Researcher: A lone tyrosine lies between a cysteine-bearing loop and a run of histidines at this site on a bacterial 4Fe-4S ferredoxin-type domain-containing protein. The binder is an 83-residue minibinder.

Target sequence: MKILQTKPDMCTECHACEDACSFTLFKEEDREKAALRIGEFDPGTGMVAMTTCDQCGECIDLCPAEAIYRDQGGIVMINKDECVGCYACVGFCPRGAMFMHHHLLEPFKCTSCGACAEACPSGAVSLEEVPLEGVS

Starting binder: QEPFIRNMFRFMFEKIEAEPDYYKAEEFAEEALRKLKKAKKVFSGDPESLSEAANEFSYFIYEKLGDVELAERILELSIAFLQ

How do they meet?

Modeller: All structures and effects here are computed, and none has been confirmed by experiment. That tyrosine is the target's Y87. The binder's first helix lays F4, M8, F11 and K15 across it, its neighbours and the loop from M100 to L105. The binder's third helix reaches from target H103 and L105, past V84, to P64.

Researcher: What does the replacement M8→F do in the binder?

Modeller: Computed binding goes down. M8 lies against target V84, G85 and C86, whereas the phenylalanine meets L105 and the pose shifts. Binder F11 leaves target Y87, and binder N7 loses its hydrogen bond to the C86 backbone. A flexible chain probably fits here better than a rigid ring. The starting sequence remains the working design.

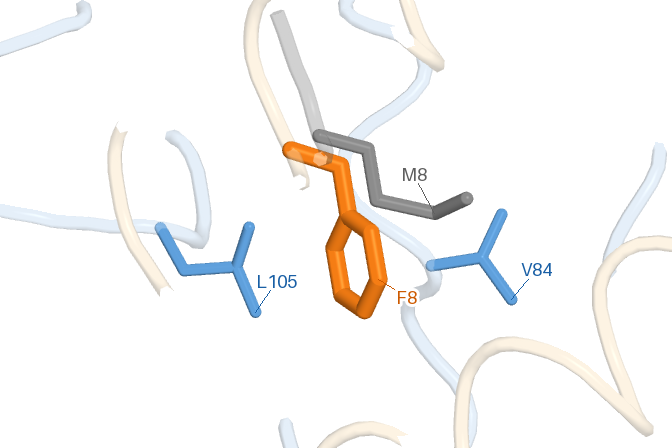
M8→F near target V84 and L105, with the old binder laid onto the new pose, the old side chain gray, the new one orange and target residues blue. Throughout, dashed lines are the polar contacts of just the one model drawn; the description keeps to bonds found in a majority of the models.

Researcher: And E31→G with V42→L?

Modeller: The pair is predicted to destabilize the complex, so it is dropped. Glycine removes a negative charge near target E106, but gives up most of the contact with L105 and tends to loosen a helix. Leucine trades target P64 for V84, which binder F43 stops touching. Either replacement could be responsible.

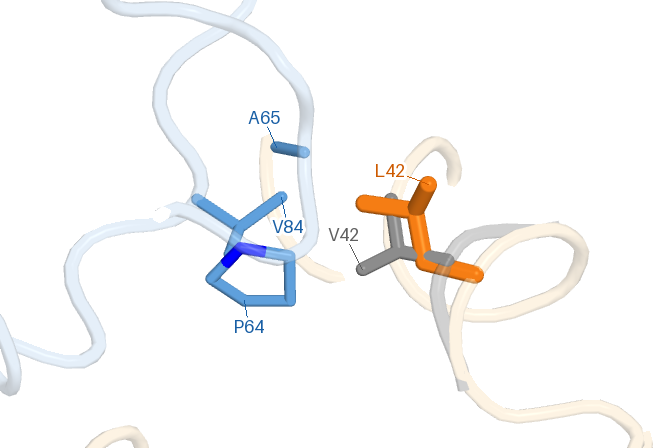
V42→L with target P64, A65 and V84.

Researcher: What about K35→V and K38→Y, both in the third helix?

Modeller: Computed binding falls steeply, and the variant cannot be placed reliably. In the working design, K35 hydrogen-bonds to the backbone of target K80 and C83 and forms a salt bridge with E106, while K38 lies along D81 and E82. Removing both positive charges from this acidic surface is a plausible cause, though their shares are unknown.

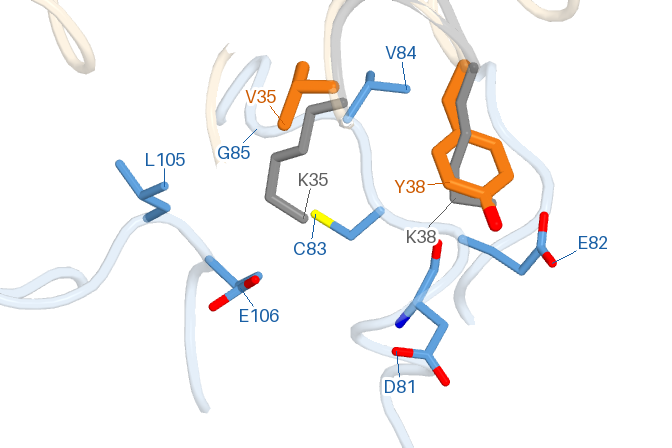
K35→V and K38→Y laid onto the earlier design's pose, near target D81, E82, V84 and E106.

Researcher: How does E19→D fare, in the loop after the first helix?

Modeller: It is predicted to stabilize the complex greatly, and it enters the working design. Glutamate only grazes target H103, while aspartate rests against it and forms a hydrogen bond. Being one carbon shorter seems to put the carboxylate where the histidine can use it. Binder K15 also gains a hydrogen bond to target Y87 and contact with H102, although binder F28 loses touch with H103.

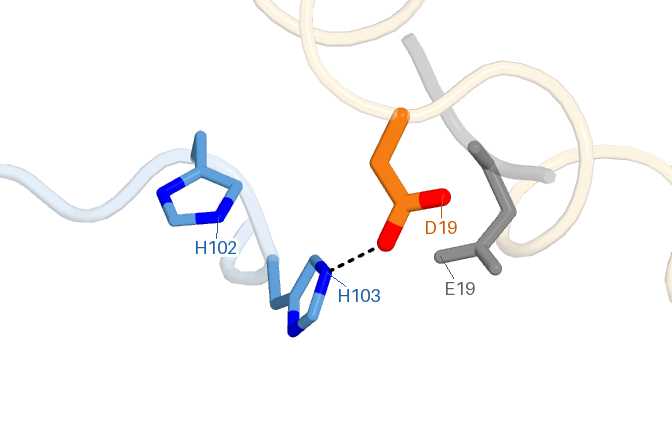
E19→D with target H102 and H103.

Researcher: What follows from F13→K in the first helix?

Modeller: Computed binding goes up, and the working design now carries K13 along with D19. Neither phenylalanine nor lysine has a lasting contact with the target here, so the contacts don't explain the gain.

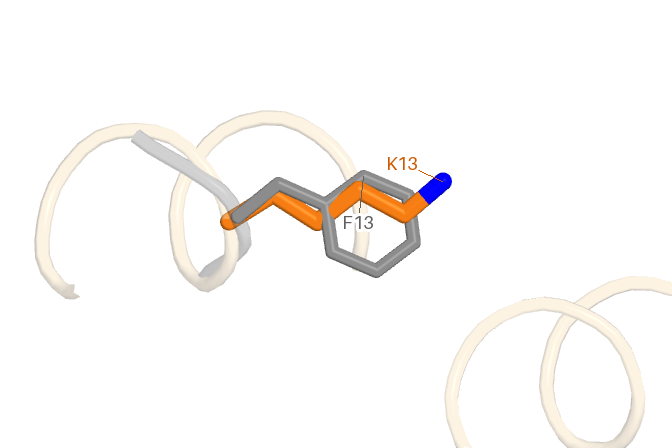
F13→K, with no target residue near enough to draw.

Researcher: Take R6→K together with D46→F.

Modeller: Computed binding is essentially unchanged, and neither is kept. Position 6 is in the first helix and position 46 in a loop, and neither engages the target steadily before or after.

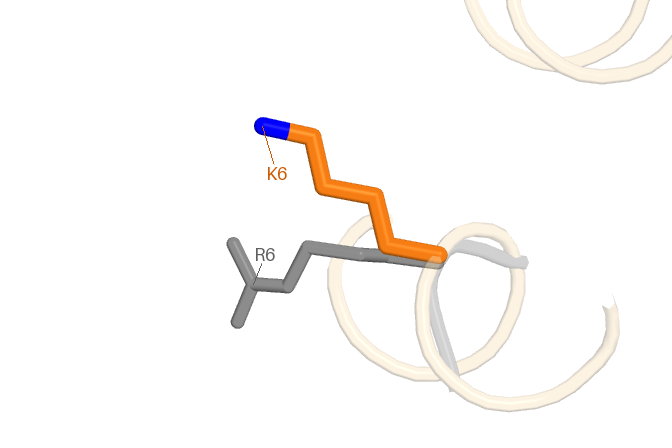
R6→K from the paired replacement, with no target residue in drawing range.

Researcher: And R6→K alone?

Modeller: Again computed binding holds level, so R6 stays. One positive side chain replaces another without a steady target contact. This suggests that the previous step was not hiding opposite effects.

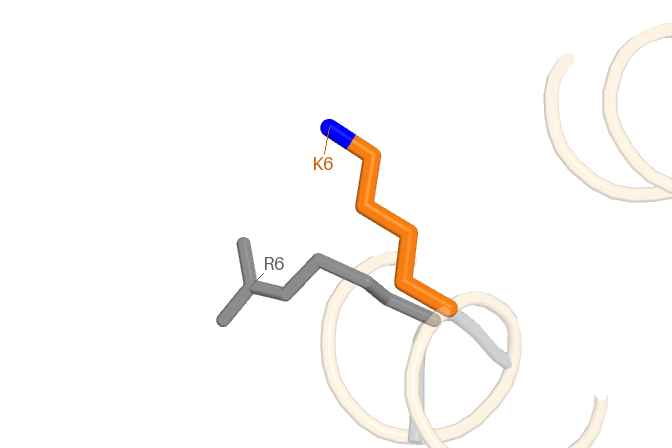
R6→K alone, with no target residue close enough to show.

Researcher: What happens with N7→F and M8→Y?

Modeller: They are predicted to destabilize the complex severely, leaving no trustworthy arrangement of the chains. In the working design, N7 brushes target G85 and C86, and M8 covers V84 through C86. Adjacent rings may be too bulky so near the target's backbone. That agrees with M8→F, but the tyrosine cannot be blamed alone.

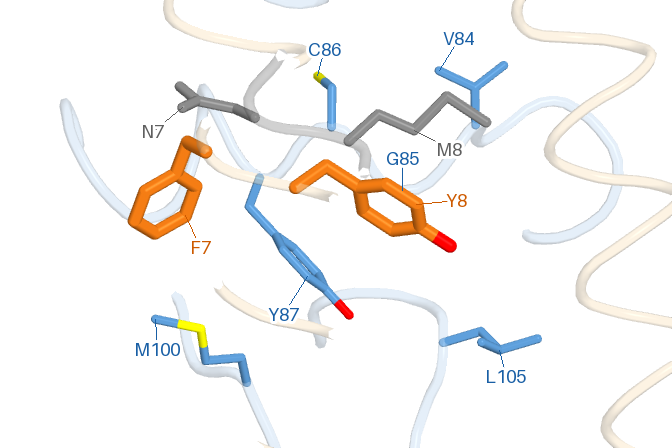
N7→F and M8→Y near target V84, G85, C86 and Y87.

Researcher: How about F11→I?

Modeller: Computed binding stays about the same, and F11 is retained. Isoleucine touches target Y87 and M100 just as phenylalanine does. Around it, binder N7 regains its hydrogen bond to the C86 backbone and K15 loses some contact with L104. The patch seems to accept a sizeable hydrophobic side chain, aromatic or not.

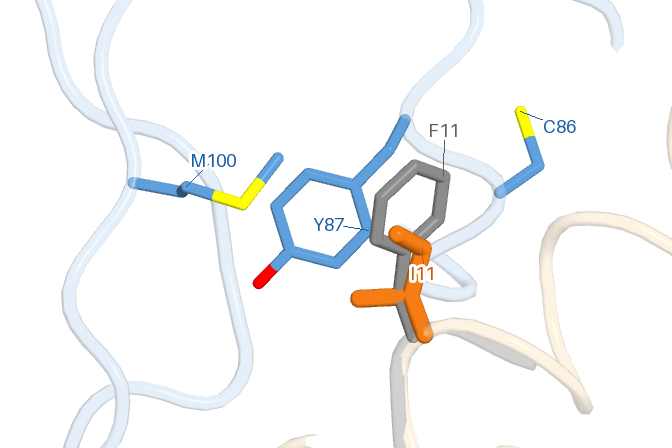
F11→I with target C86, Y87 and M100.

Researcher: In the second helix, what does Y23→V do?

Modeller: Computed binding drops sharply. Y23 hydrogen-bonds to the backbone of target H102, while valine makes no steady contact with the target. It has neither the reach nor the hydroxyl of tyrosine, which probably accounts for the loss.

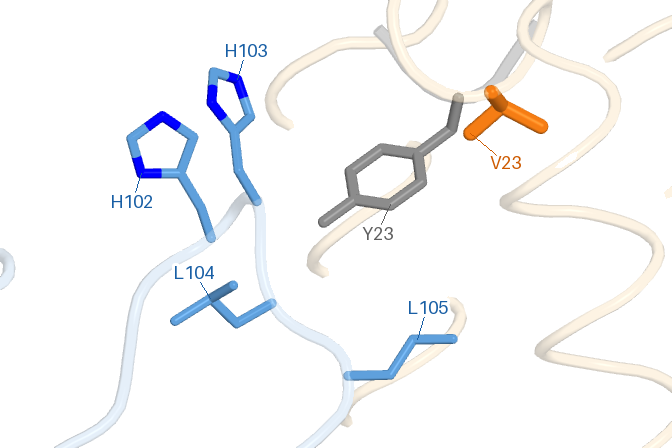
Y23→V near target H102, H103, L104 and L105.

Researcher: And F43→M, in the third helix?

Modeller: A large destabilization is predicted. The phenylalanine ring sits against target P64 and V84, but methionine loses P64 and only skims V84. Far from there, binder D19 also loses some contact with H103. Being hydrophobic is apparently not enough, and the broad, flat ring may be what spans this patch.

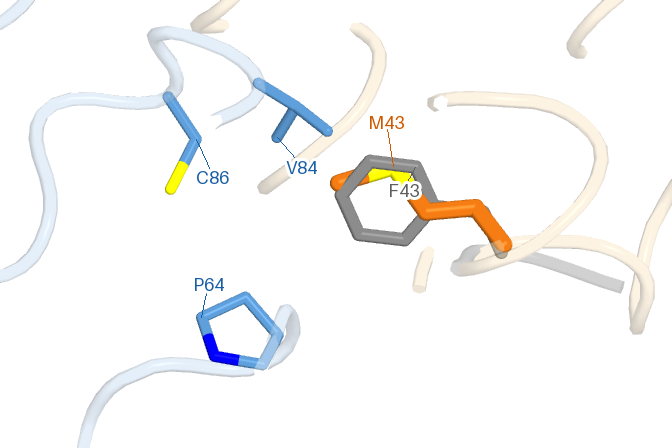
F43→M with target P64, V84 and C86.

Researcher: What comes of A39→V, one turn earlier?

Modeller: Computed binding goes down, so alanine stays. It lightly touches target V84, and valine makes fuller contact, which leaves the loss unexplained by contacts alone. The branched side chain may crowd the spot or suit the helix less well.

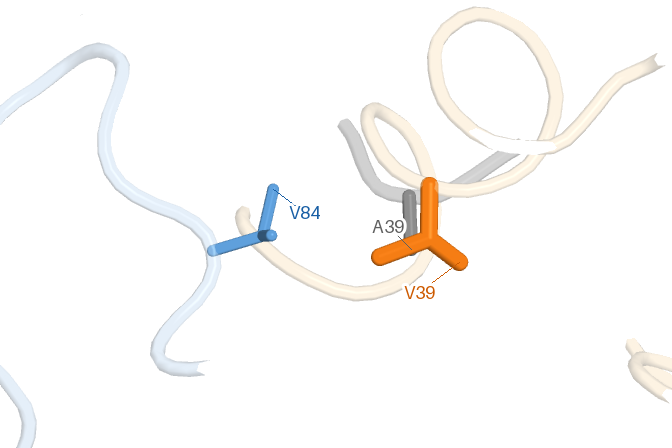
A39→V with target V84.

Researcher: What about D19→E?

Modeller: This reversal sends computed binding far down. The hydrogen bond to target H103 disappears, as do binder Y22's bond to the H103 backbone and K15's contact with H102. The charge is the same, so both directions point to side-chain length. D19 is kept.

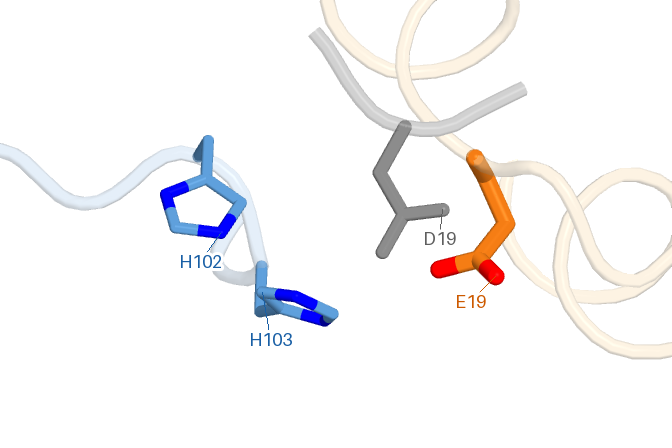
D19→E with target H102 and H103.

Researcher: How do K15→N and Y22→S fare together?

Modeller: They are predicted to destabilize the complex strongly. K15 reaches along target Y87, H102, L104 and L105, hydrogen-bonding to Y87 and the backbone of H101 and L104. The shorter asparagine keeps only contact with H102. In the second helix, serine loses Y22's hydrogen bond to the H103 backbone, and binder Y23's bond to H102 goes too. This step cannot divide the cost between the replacements.

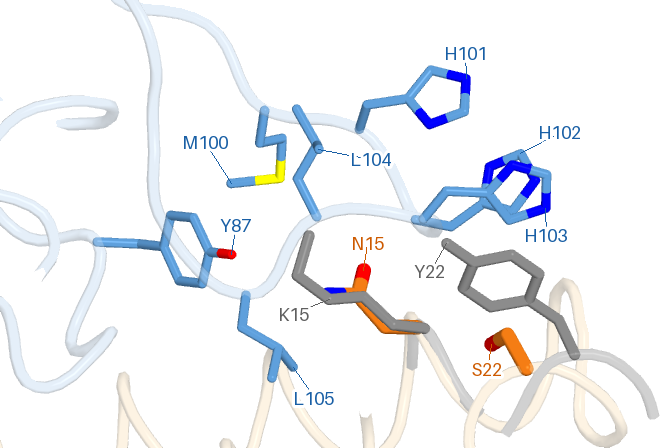
K15→N and Y22→S near target Y87 and the loop from M100 to L105.

Researcher: And Y22→G by itself?

Modeller: Computed binding again goes down a long way. Tyrosine lies against target H103 and bonds to its backbone, while glycine hardly reaches it. So losing Y22 is costly even with K15 present, probably through those contacts and perhaps through a looser helix. Whether losing K15 alone would be as costly remains open.

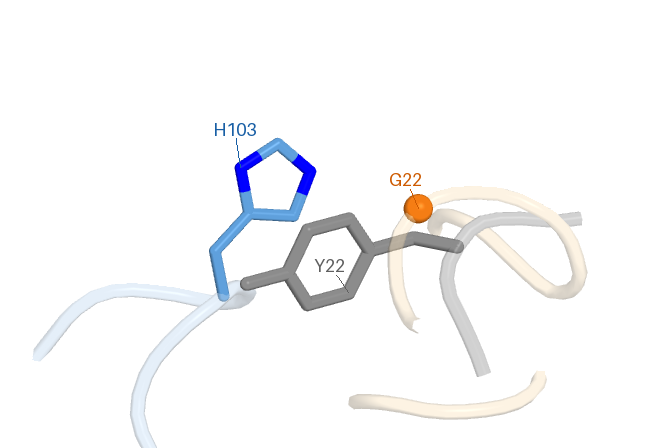
Y22→G with target H103.

Researcher: What is the effect of E31→D with A39→K?

Modeller: The pair is predicted to destabilize the complex heavily, and no dependable pose emerges. E31 touches target L105 and A39 sits by V84. Aspartate keeps the negative charge with less reach, and lysine puts a long, charged chain beside a hydrophobic residue. Crowding at position 39 would fit the valine result, but neither replacement is isolated.

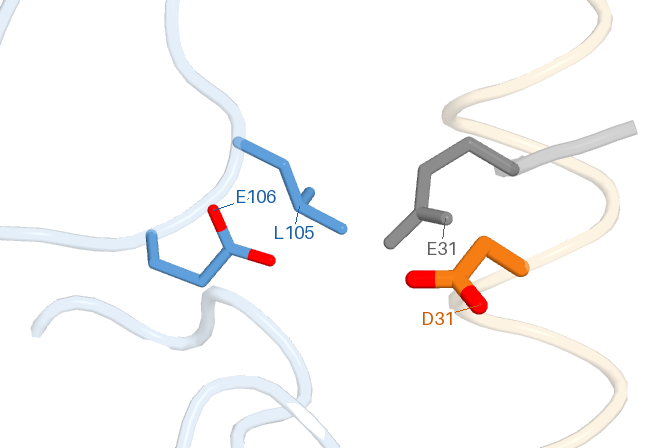
E31→D with target L105 and E106.

Researcher: And F11→P?

Modeller: Computed binding plunges, and the binder's position becomes uncertain. F11 normally meets target Y87 and M100. Since isoleucine is tolerated, losing the aromatic ring is unlikely to be the reason. Proline is smaller and lacks the backbone NH that a helix uses, so it probably distorts the first helix.

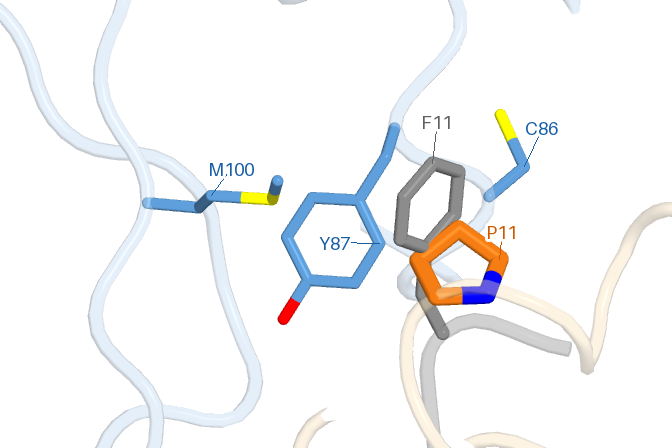
F11→P near target C86, Y87 and M100.

Researcher: What about F28→M with A32→I, in the third helix?

Modeller: Together they are predicted to stabilize the complex, and both join the working design. Methionine keeps phenylalanine's contact with target L105. Isoleucine just reaches L105, where alanine has no steady contact, and binder K35 adds contact with C83. A snugger hydrophobic fit around L105 is possible, but the credit belongs to the pair.

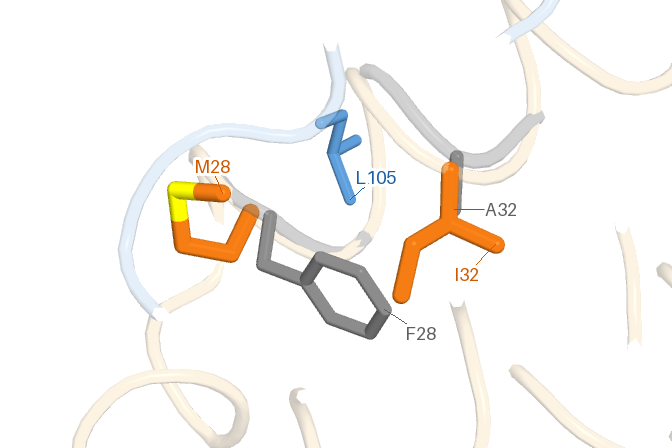
F28→M and A32→I with target L105.

Researcher: Which design comes out best overall?

Modeller: The one carrying F13→K, E19→D, F28→M and A32→I. Its computed binding is far above that of the start, and its interface is predicted with confidence.

Final binder: QEPFIRNMFRFMKEKIEADPDYYKAEEMAEEILRKLKKAKKVFSGDPESLSEAANEFSYFIYEKLGDVELAERILELSIAFLQ

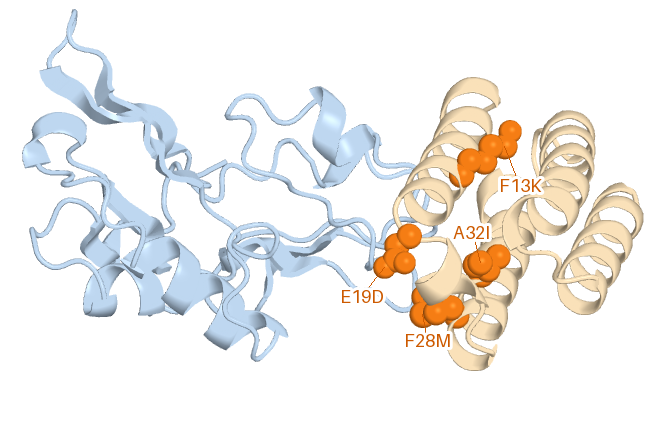
The whole final complex, with the target pale blue, the binder pale orange and side chains that differ from the start as orange spheres.

Researcher: So what does this target want from a binder?

Modeller: At the target's histidine loop, the predictions favor well-placed hydrogen bonds: a short aspartate at binder position 19 for H103, and tyrosines at 22 and 23 for the backbone. A long lysine at 15 links that loop to target Y87, and lysines at 35 and 38 face the acidic E106 and E82, though these lysines are only replaced in paired steps.

On the hydrophobic patches, they favor flexible methionine at 8, phenylalanine or isoleucine at 11, small alanine at 39 and a phenylalanine ring at 43. Binder F4 and V42 add cover around target P64, and M28 with I32 suits L105. Lysine at 13 is favored for reasons the contacts don't show.

The predictions disfavor rings at 8, proline at 11, glutamate at 19, small residues at 22 or 23, extra bulk at 39, methionine at 43, and removing the positive charges at 35 and 38 together.